# Nanobody mutations at the deoxynucleoside kinase interface

The target was deoxynucleoside kinase from Thermotogota.

Target sequence: MGKMIVFAGNVGSGKTTIARALADALGFEIHFESVSDNPFLEDFYHNQRKWAYHLQTFFLIHRFTALKEAMEKGSNIVFDRSIYEDAEIFARNLYETGKMEKREFETYLDMFYSMIKYIPHPDLLVFIDADIDTILARIRKRGRNMELEVPIAYWQQLANLYDSWISRYDYSPVYRIDAKFVDIERYPDHLDKIVSDVKRILKI

Starting nanobody, numbered sequentially: QVQLVESGGGLVRTGGSLRLSCAASGSSFRILLAKWYRQAPGLQREWIATISSNKYASYASSVEGRFTGSRENEETVYLYLNNLEPEDTAVYYCEVLLYDLLFFYWGQGTQVTVSS

Here is the predicted structure of the unmutated complex.
């Protein structure tokens, strides 16, 4: 059975860049959470409260199926994002912002926890920790339109969800990368350290 | 670093074709769904297409059969404009739902001009 590394991190954190580079350096396959066809997306656009549960349930099933098929292959794998974030960040965010009612969210979580019993846990979670100031500084350099479309309070809510989830996560070791001090595109030595640390943790 | 950019507009003759694209900056942003709108001078903004994937797309009756949405990856949505007529002259906008934020963003627009 191959090694499975799962990446997590807020948007704008540099997660995908690091995930690709790590997979290449280790000779691991990389799996992006694909944009699968979701038949509820247009309905969700028009009425998020009515359709959030349907949307998230479709993603949950798709993510589980893709993960299970990849694990049955037996290769060493890096996941850029995973079923864990779909449940603990994105579905939970929809519930906390009133787009999913309590019984819908509780049912969703019951499905998630029941489903992950049928897959191996990750060998490592790599968490790209980017504070709000770092994310917002990157966005502000690009223009004010982004600031008008996503309130600071929403960014804080996402950050709080990640902090809470990471504090509760106990399925594997967690390797935390502070995005404020890591830029593998400008400083290749940053990647070398990440690769070395990950090899040590995974004993490979 | 999310920046939504429409591109591919320009001047084309009647019967011509253009390909518009809508992309979010940064490889960490993935587009779940894009809606295309257009606004001709002096008119209200008009919905013309909704594209989530090559499988799930819908079109306004005014463009159905001539315009086709498509995707080659999760970061860009294309709208192919075929058999263009002068009445298609407008600024074309996309609005996207980003997977990582579950939030909607508008682009700045791209001008399409169709000459006789």
């Amino acid at each position: 059975m191959g090694k499975m590394i799962v990446f997590a991190g807020n948007v704008g954190s540099g997660k995908t860049t690091i995930a690709r580079a790590l997979a290449d350096a280790l000779g691991f396959e990389i799996h992006f959470e694909s944009v699968s066809d979701n038949p509820f997306l247009e309905d969700f656009y028009h009425n998020q409260r009515k359709w959030a549960y349907h949307l998230q349930t479709f993603f949950l099933i798709h993510r589980f199926t893709a993960l299970k098929e990849a694990m049955e292959k037996g290769s060493n794998i890096v996941f850029d994002r995973s079923i864990y974030e779909d449940a603990e960040i994105f579905a939970r965010n929809l519930y906390e912002t009133g787009k999913m009612e309590k019984r819908e969210f509780e049912t969703y979580l019951d499905m998630f926890y029941s489903m992950i019993k049928y897959i191996p846990h990750p060998d490592l979670l790599v968490f790209i920790d980017a504070d709000i100031d770092t994310i917002l500084a990157r966005i502000r350099k690009r223009g004010r339109n982004m600031e008008l479309e996503v309130p600071i309070a929403y960014w804080q809510q996402l950050a709080n969800l990640y902090d809470s989830w990471i504090s509760r996560y106990d399925y594997s070791p967690v390797y935390r990368i502070d995005a404020k001090f890591v830029d593998i595109e400008r400083y290749p030595d940053h990647l070398d350290k990440i690769v070395s640390d990950v090899k040590r943790i995974l004993k490979i | 670093q999310v920046q939504l950019v429409e591109s591919g507009g320009g001047l084309v003759r009647t019967g011509g074709s253009l390909r518009l694209s809508c992309a979010a900056s940064g490889s960490s942003f993935r587009i779940l769904l894009a809606k295309w709108y257009r606004q001709a001078p002096g008119l209200q903004r008009e919905w013309i297409a909704t594209i989530s994937s090559n499988k799930y797309a819908s079109y306004a009756s005014s463009v159905e059969g001539r315009f086709t949405g498509s995707r080659e990856n999760e970061e860009t949505v294309y709208l192919y404009l075929n058999n263009l007529e002068p009445e298609d002259t407008a600024v074309y906008y996309c609005e996207v739902l980003l997977y990582d934020l579950l939030f909607f963003y508008w682009g700045q627009g791209t001008q399409v001009t169709v000459s006789s």

All structures and binding outcomes described here were computed by a predictive model, not measured.

## Contacts across the binding loops

The first mutant combined Ser28→Ala in the binder's CDR1 with Tyr105→Phe in CDR3. Ser28 had grazed target Val11, Gly12 and Thr16, while Tyr105 lay against Glu149 and Val150. The pair was expected to make little difference, and the starting design remained the baseline. Phe105 met target Met146 and Val150, and neither lost hydroxyl seemed essential.

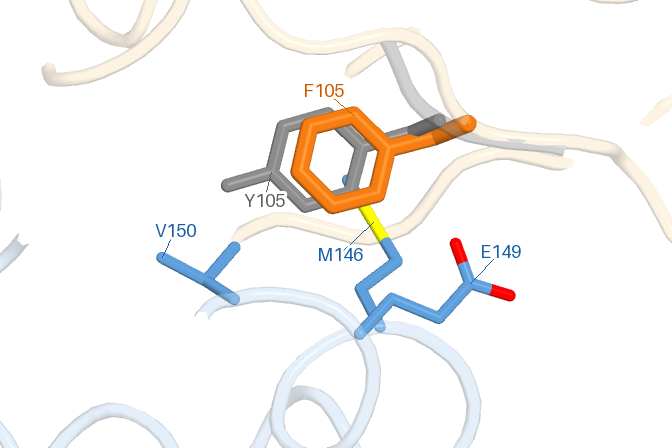
Tyr105→Phe beside target Met146, Glu149 and Val150, with the old side chain gray, the new one orange and target residues blue. Throughout, dashed lines are the polar contacts of just the one model drawn; the text counts only contacts that most of the models share.

Arg30→Phe (CDR1) and Leu97→Glu (CDR3) replaced an arginine that hydrogen-bonded to the target's Glu33 backbone and a leucine resting on its Phe44. Together they were predicted to destabilize the complex and were dropped. No reliable binding geometry emerged; the lost hydrogen bond or a charge beside an aromatic ring could have been responsible.

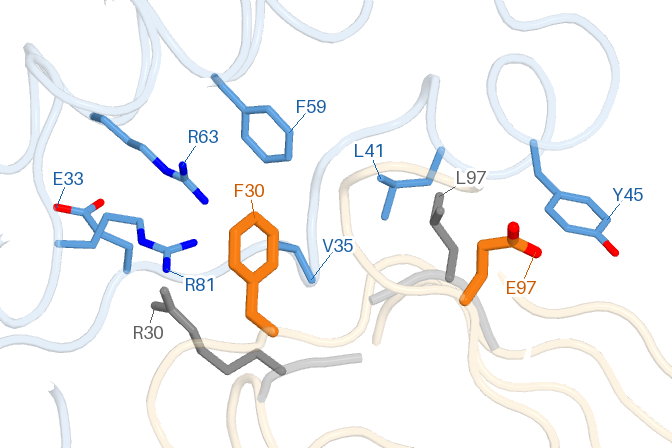
Arg30→Phe and Leu97→Glu with target residues including Glu33, Val35, Tyr45 and Arg81.

Ser52→Ile (CDR2) was paired with Phe103→Leu (CDR3). Ser52 had touched target Leu41, and Phe103 had covered Val150, Pro151 and Tyr154. This mutant was expected to hurt binding and was discarded. Its placement was uncertain, though leucine may have covered that patch less well than a ring.

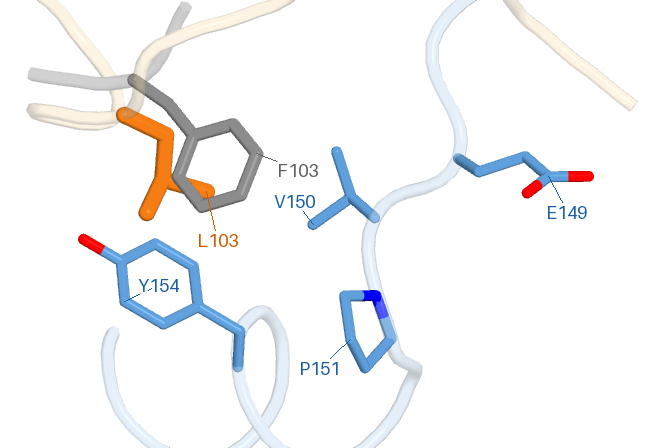
Phe103→Leu near target Glu149, Val150, Pro151 and Tyr154.

## The CDR3 tip and neighboring CDR2

Leu102→Gly removed a CDR3 side chain that leaned on target Leu94. Destabilization was predicted, so the baseline stood. The mutant could not be positioned with confidence, suggesting that this site needed nonpolar bulk or a less flexible backbone.

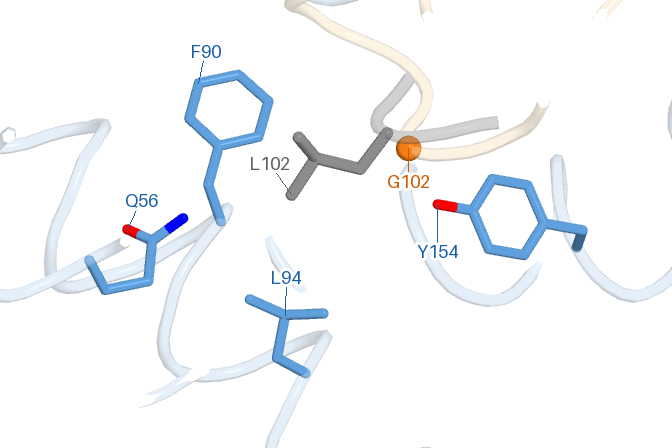
Leu102→Gly, laid onto the baseline's pose, with target Gln56, Phe90, Leu94 and Tyr154.

Leu102→Trp altered the same contact, alongside Phe104→Ile, where the ring had met target Tyr45. The combination was predicted to stabilize the complex and became the baseline. Trp102 reached target Phe44, Leu55 and Leu94, and its backbone hydrogen-bonded to Gln48. Ile104 kept the Tyr45 contact, which binder Leu97 now shared. Fuller occupation of a hydrophobic pocket was a plausible cause, although the two mutations were not separated.

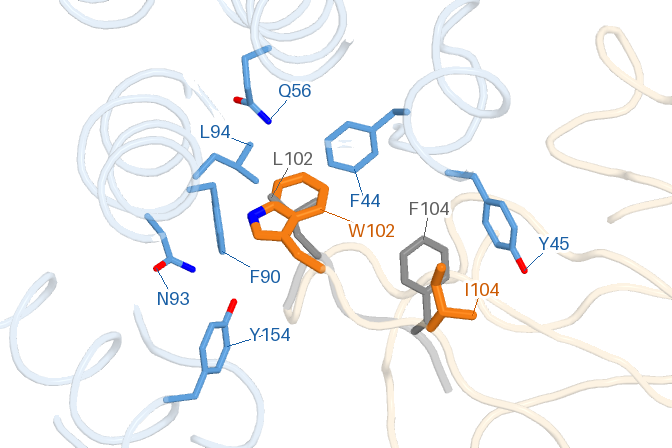
Leu102→Trp and Phe104→Ile with target residues including Phe44, Tyr45, Phe90 and Leu94.

Ser52→Ile was then tested alone, again at the contact with target Leu41. Predicted binding was essentially unchanged, and serine stayed. Isoleucine touched the same leucine, while a few contacts elsewhere lapsed. This pointed to Phe103→Leu as the likelier liability in the earlier pair, albeit on a different baseline.

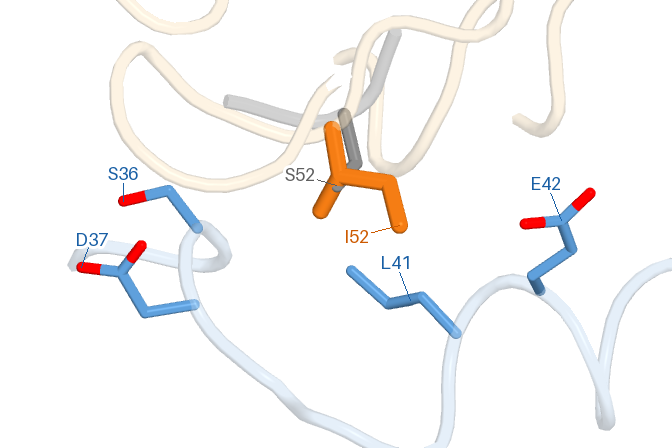
Ser52→Ile near target Ser36, Asp37, Leu41 and Glu42.

Asp100→Gly removed a CDR3 carboxylate that had formed a salt bridge with target Arg81 and sat against Val11. The mutation was expected to help and was carried forward. The backbone of Gly100 hydrogen-bonded to target Tyr154, although Trp102 lost touch with Leu55. Perhaps the salt bridge had not repaid the cost of shielding a charge from water, or glycine let the loop settle more easily.

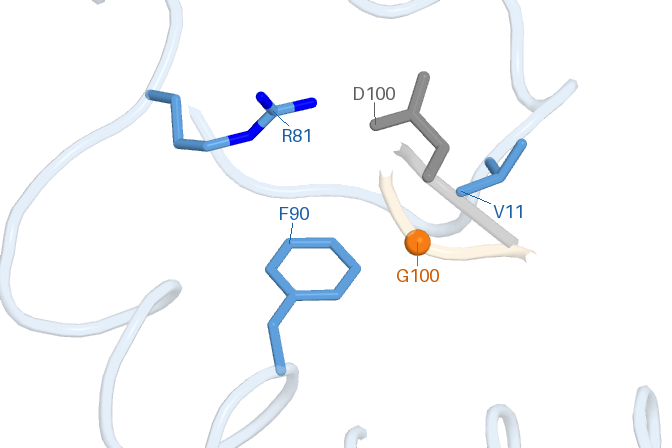
Asp100→Gly with target Val11, Arg81 and Phe90.

## Around target Leu41 and Phe59

Ser52→His enlarged a CDR2 residue that now only brushed target Ser36 and Leu41. It was expected neither to help nor to hurt and was not retained. Like isoleucine, histidine rested on Leu41 with no evident benefit.

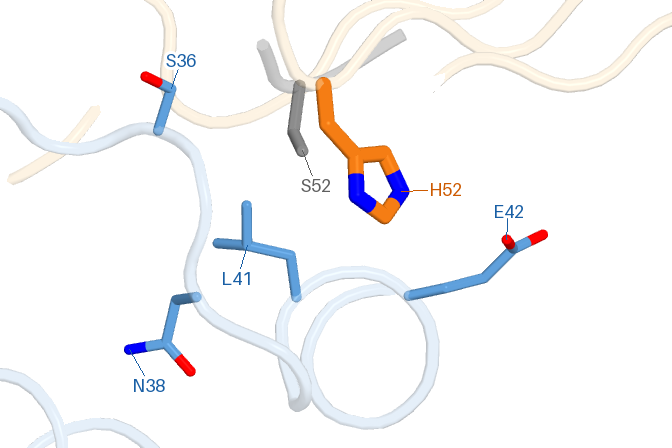
Ser52→His beside target Ser36, Asn38, Leu41 and Glu42.

Leu33→Pro (CDR1) accompanied Trp102→Tyr (CDR3). Leu33 had contacted target Leu41, Glu42 and Tyr45; Trp102 lay against Phe44, Phe90 and Leu94 and hydrogen-bonded to Gln48 and Asn93. A large destabilization was predicted, and both were rejected. No dependable pose was obtained. Proline may have distorted CDR1, or the smaller ring may have underfilled the pocket.

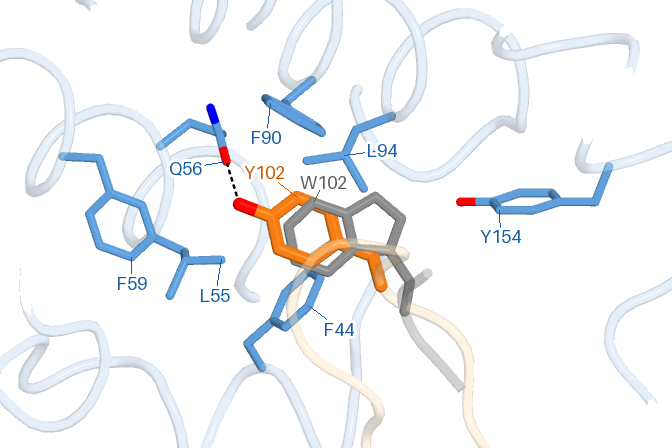
Trp102→Tyr among target residues including Phe44, Leu55, Phe90 and Leu94.

Tyr99→Pro replaced a CDR3 ring that nestled among target Val35, Phe59, Arg81 and Phe90 and hydrogen-bonded to Asp86. This was expected to hurt severely, and tyrosine was kept. Proline retained only Val35, while binder Leu101 and Trp102 shifted partners. The tyrosine probably served as an anchor, supplying both a broad surface and a well-placed hydroxyl.

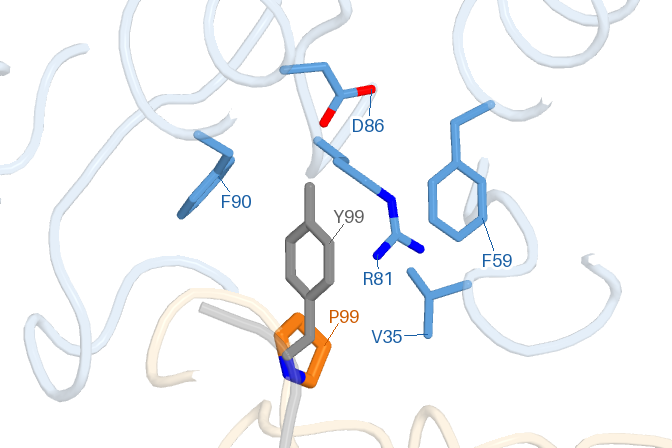
Tyr99→Pro with target Val35, Phe59, Arg81, Asp86 and Phe90.

In CDR1, Leu32→Met changed a side chain touching target Val35, Leu41 and Phe59. The resulting complex was predicted to be more stable and became the baseline. Methionine preserved those contacts and added Leu55, and binder Leu101 gained packing against target Tyr154. The longer, unbranched chain apparently reached farther into the hydrophobic patch.

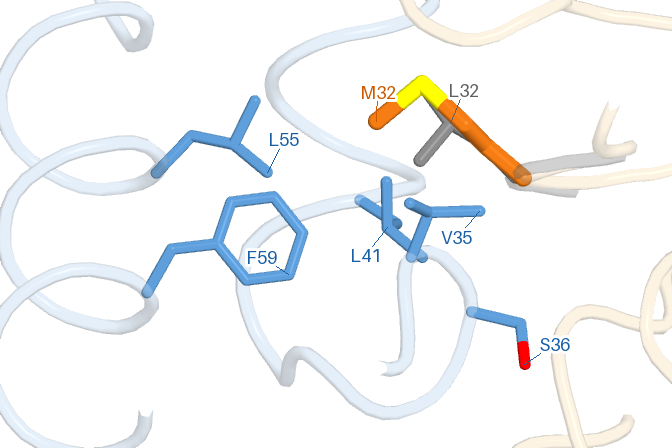
Leu32→Met with target Val35, Ser36, Leu41, Leu55 and Phe59.

Leu97→Phe and Tyr99→Glu were introduced together in CDR3, where Leu97 had rested on target Phe44 and Tyr45 and Tyr99 had spanned Val35 to Asp86. The pair was expected to hurt and was set aside. Phe97 kept the same partners. Glu99 formed a salt bridge with target Arg81 but lost Phe59, Phe90 and Asp86, and binder Met32 slipped off Leu55. Trading the ring for a charge was the likelier cause, though it was not isolated.

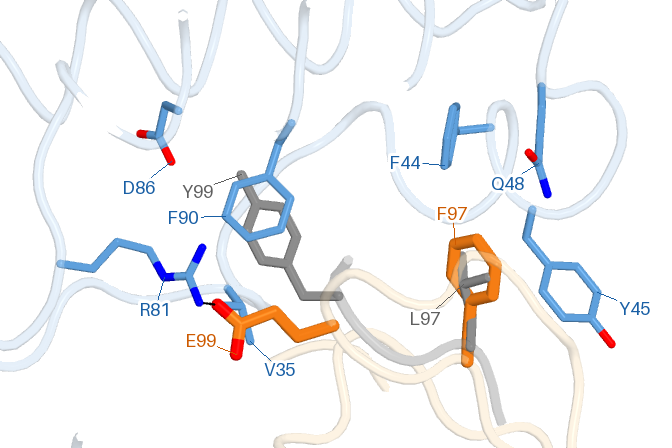
Tyr99→Glu and Leu97→Phe with target residues including Phe44, Tyr45, Arg81 and Asp86.

## The glycine-rich target loop and the CDR2 edge

Ser28→Asp placed an acid at a CDR1 position adjoining target Gly12. No appreciable change in stability was predicted, so the baseline remained. Aspartate hydrogen-bonded to the target backbone from Ser13 to Thr16, much as a phosphate might, while binder Tyr99 lost contact with Arg81. The cost of stripping water from the carboxylate may have canceled the new bonds.

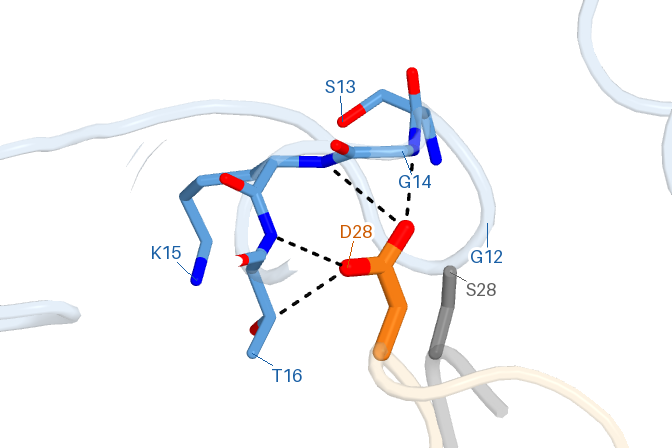
Ser28→Asp beside target Gly12, Ser13, Gly14, Lys15 and Thr16.

Ser58→Gly (CDR2) removed a marginal contact with target Glu42, and the accompanying Tyr99→Arg replaced the ring that bonded to Asp86. The mutant was predicted to destabilize the complex and was not adopted. Gly58 made no lasting contact. Arg99 kept much of the packing, formed salt bridges with target Glu33 and Asp86 and hydrogen-bonded to Gln56, but approached the like-charged Arg63. Binder Met32 again lost Leu55. The site seemed to prefer a neutral ring to either charge, although Gly58 could have contributed.

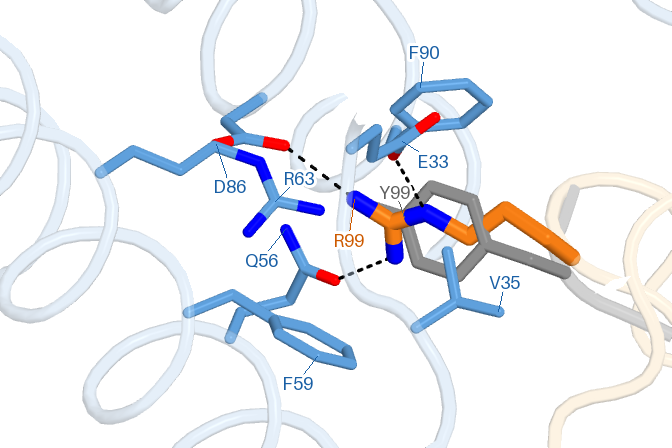
Tyr99→Arg among target residues including Glu33, Gln56, Arg63 and Asp86.

Phe29→Met exchanged the CDR1 ring lying on target Val11 and Ile139. Its expected effect was negligible, and phenylalanine was retained. Methionine met both residues, suggesting that nonpolar coverage mattered more here than aromaticity.

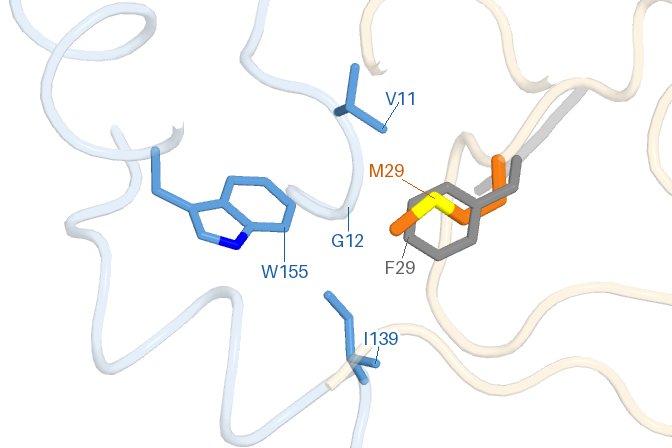
Phe29→Met with target Val11, Gly12, Ile139 and Trp155.

Thr50→Arg and Ser52→Tyr enlarged two CDR2 residues. Thr50 had skimmed target Glu42, and Ser52 was by then hydrogen-bonded to Ser36. Together they were expected to hurt, leaving the baseline unchanged. Arg50 formed a salt bridge with Glu42, and Tyr52 hydrogen-bonded to it while touching Leu41. However, the Ser36 bonds disappeared, binder Leu33 lost Glu42, and binder Tyr56 lost Asp37 and Pro39. Two bulky residues together may have displaced established contacts.

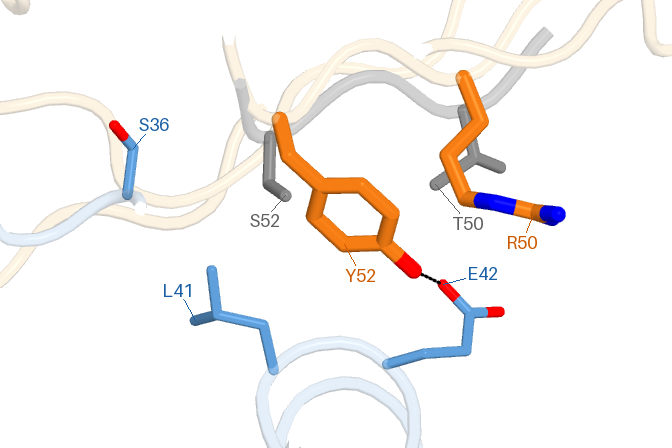
Ser52→Tyr and Thr50→Arg near target Ser36, Leu41 and Glu42.

## The interface as a whole

The best design carried Leu32→Met, Asp100→Gly, Leu102→Trp and Phe104→Ile. Its complex was predicted to be far more stable than the starting one, with moderate confidence in the modelled interface.

Final sequence: QVQLVESGGGLVRTGGSLRLSCAASGSSFRIMLAKWYRQAPGLQREWIATISSNKYASYASSVEGRFTGSRENEETVYLYLNNLEPEDTAVYYCEVLLYGLWFIYWGQGTQVTVSS

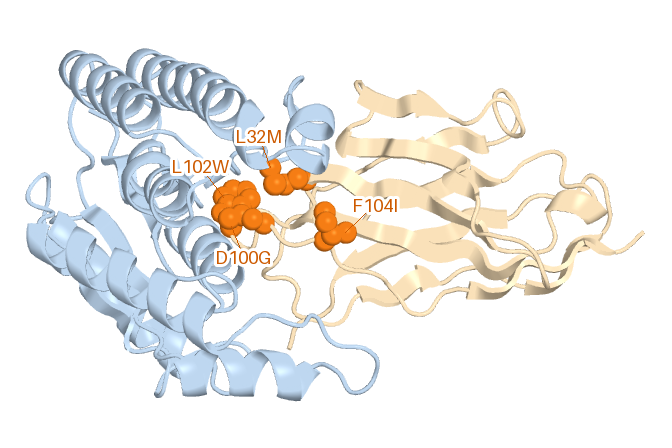
The final complex, with the target pale blue, the binder pale orange and side chains differing from the start as orange spheres.

The predictions favored filling the target's hydrophobic surfaces from CDR3 and CDR1. They supported tyrosine at binder position 99, between target Phe59 and Phe90 and bonded to Asp86; a large aromatic at 102, against Phe44, Phe90 and Leu94; and a long, flexible nonpolar chain at 32, reaching Leu55. Glycine was preferred to aspartate at 100. Less direct evidence supported keeping Phe103 against target Tyr154, and nonpolar residues at 33, 97 and 104 around Tyr45. Binder positions 28, 29, 52 and 105 tolerated some substitutions without gain.

The predictions argued against proline at 99, glycine at 102 and, less certainly, proline at 33 or crowding CDR2 with two large residues. They also gave no reason to pursue charge pairs, since every mutant that introduced a salt-bridging side chain was predicted to be less stable.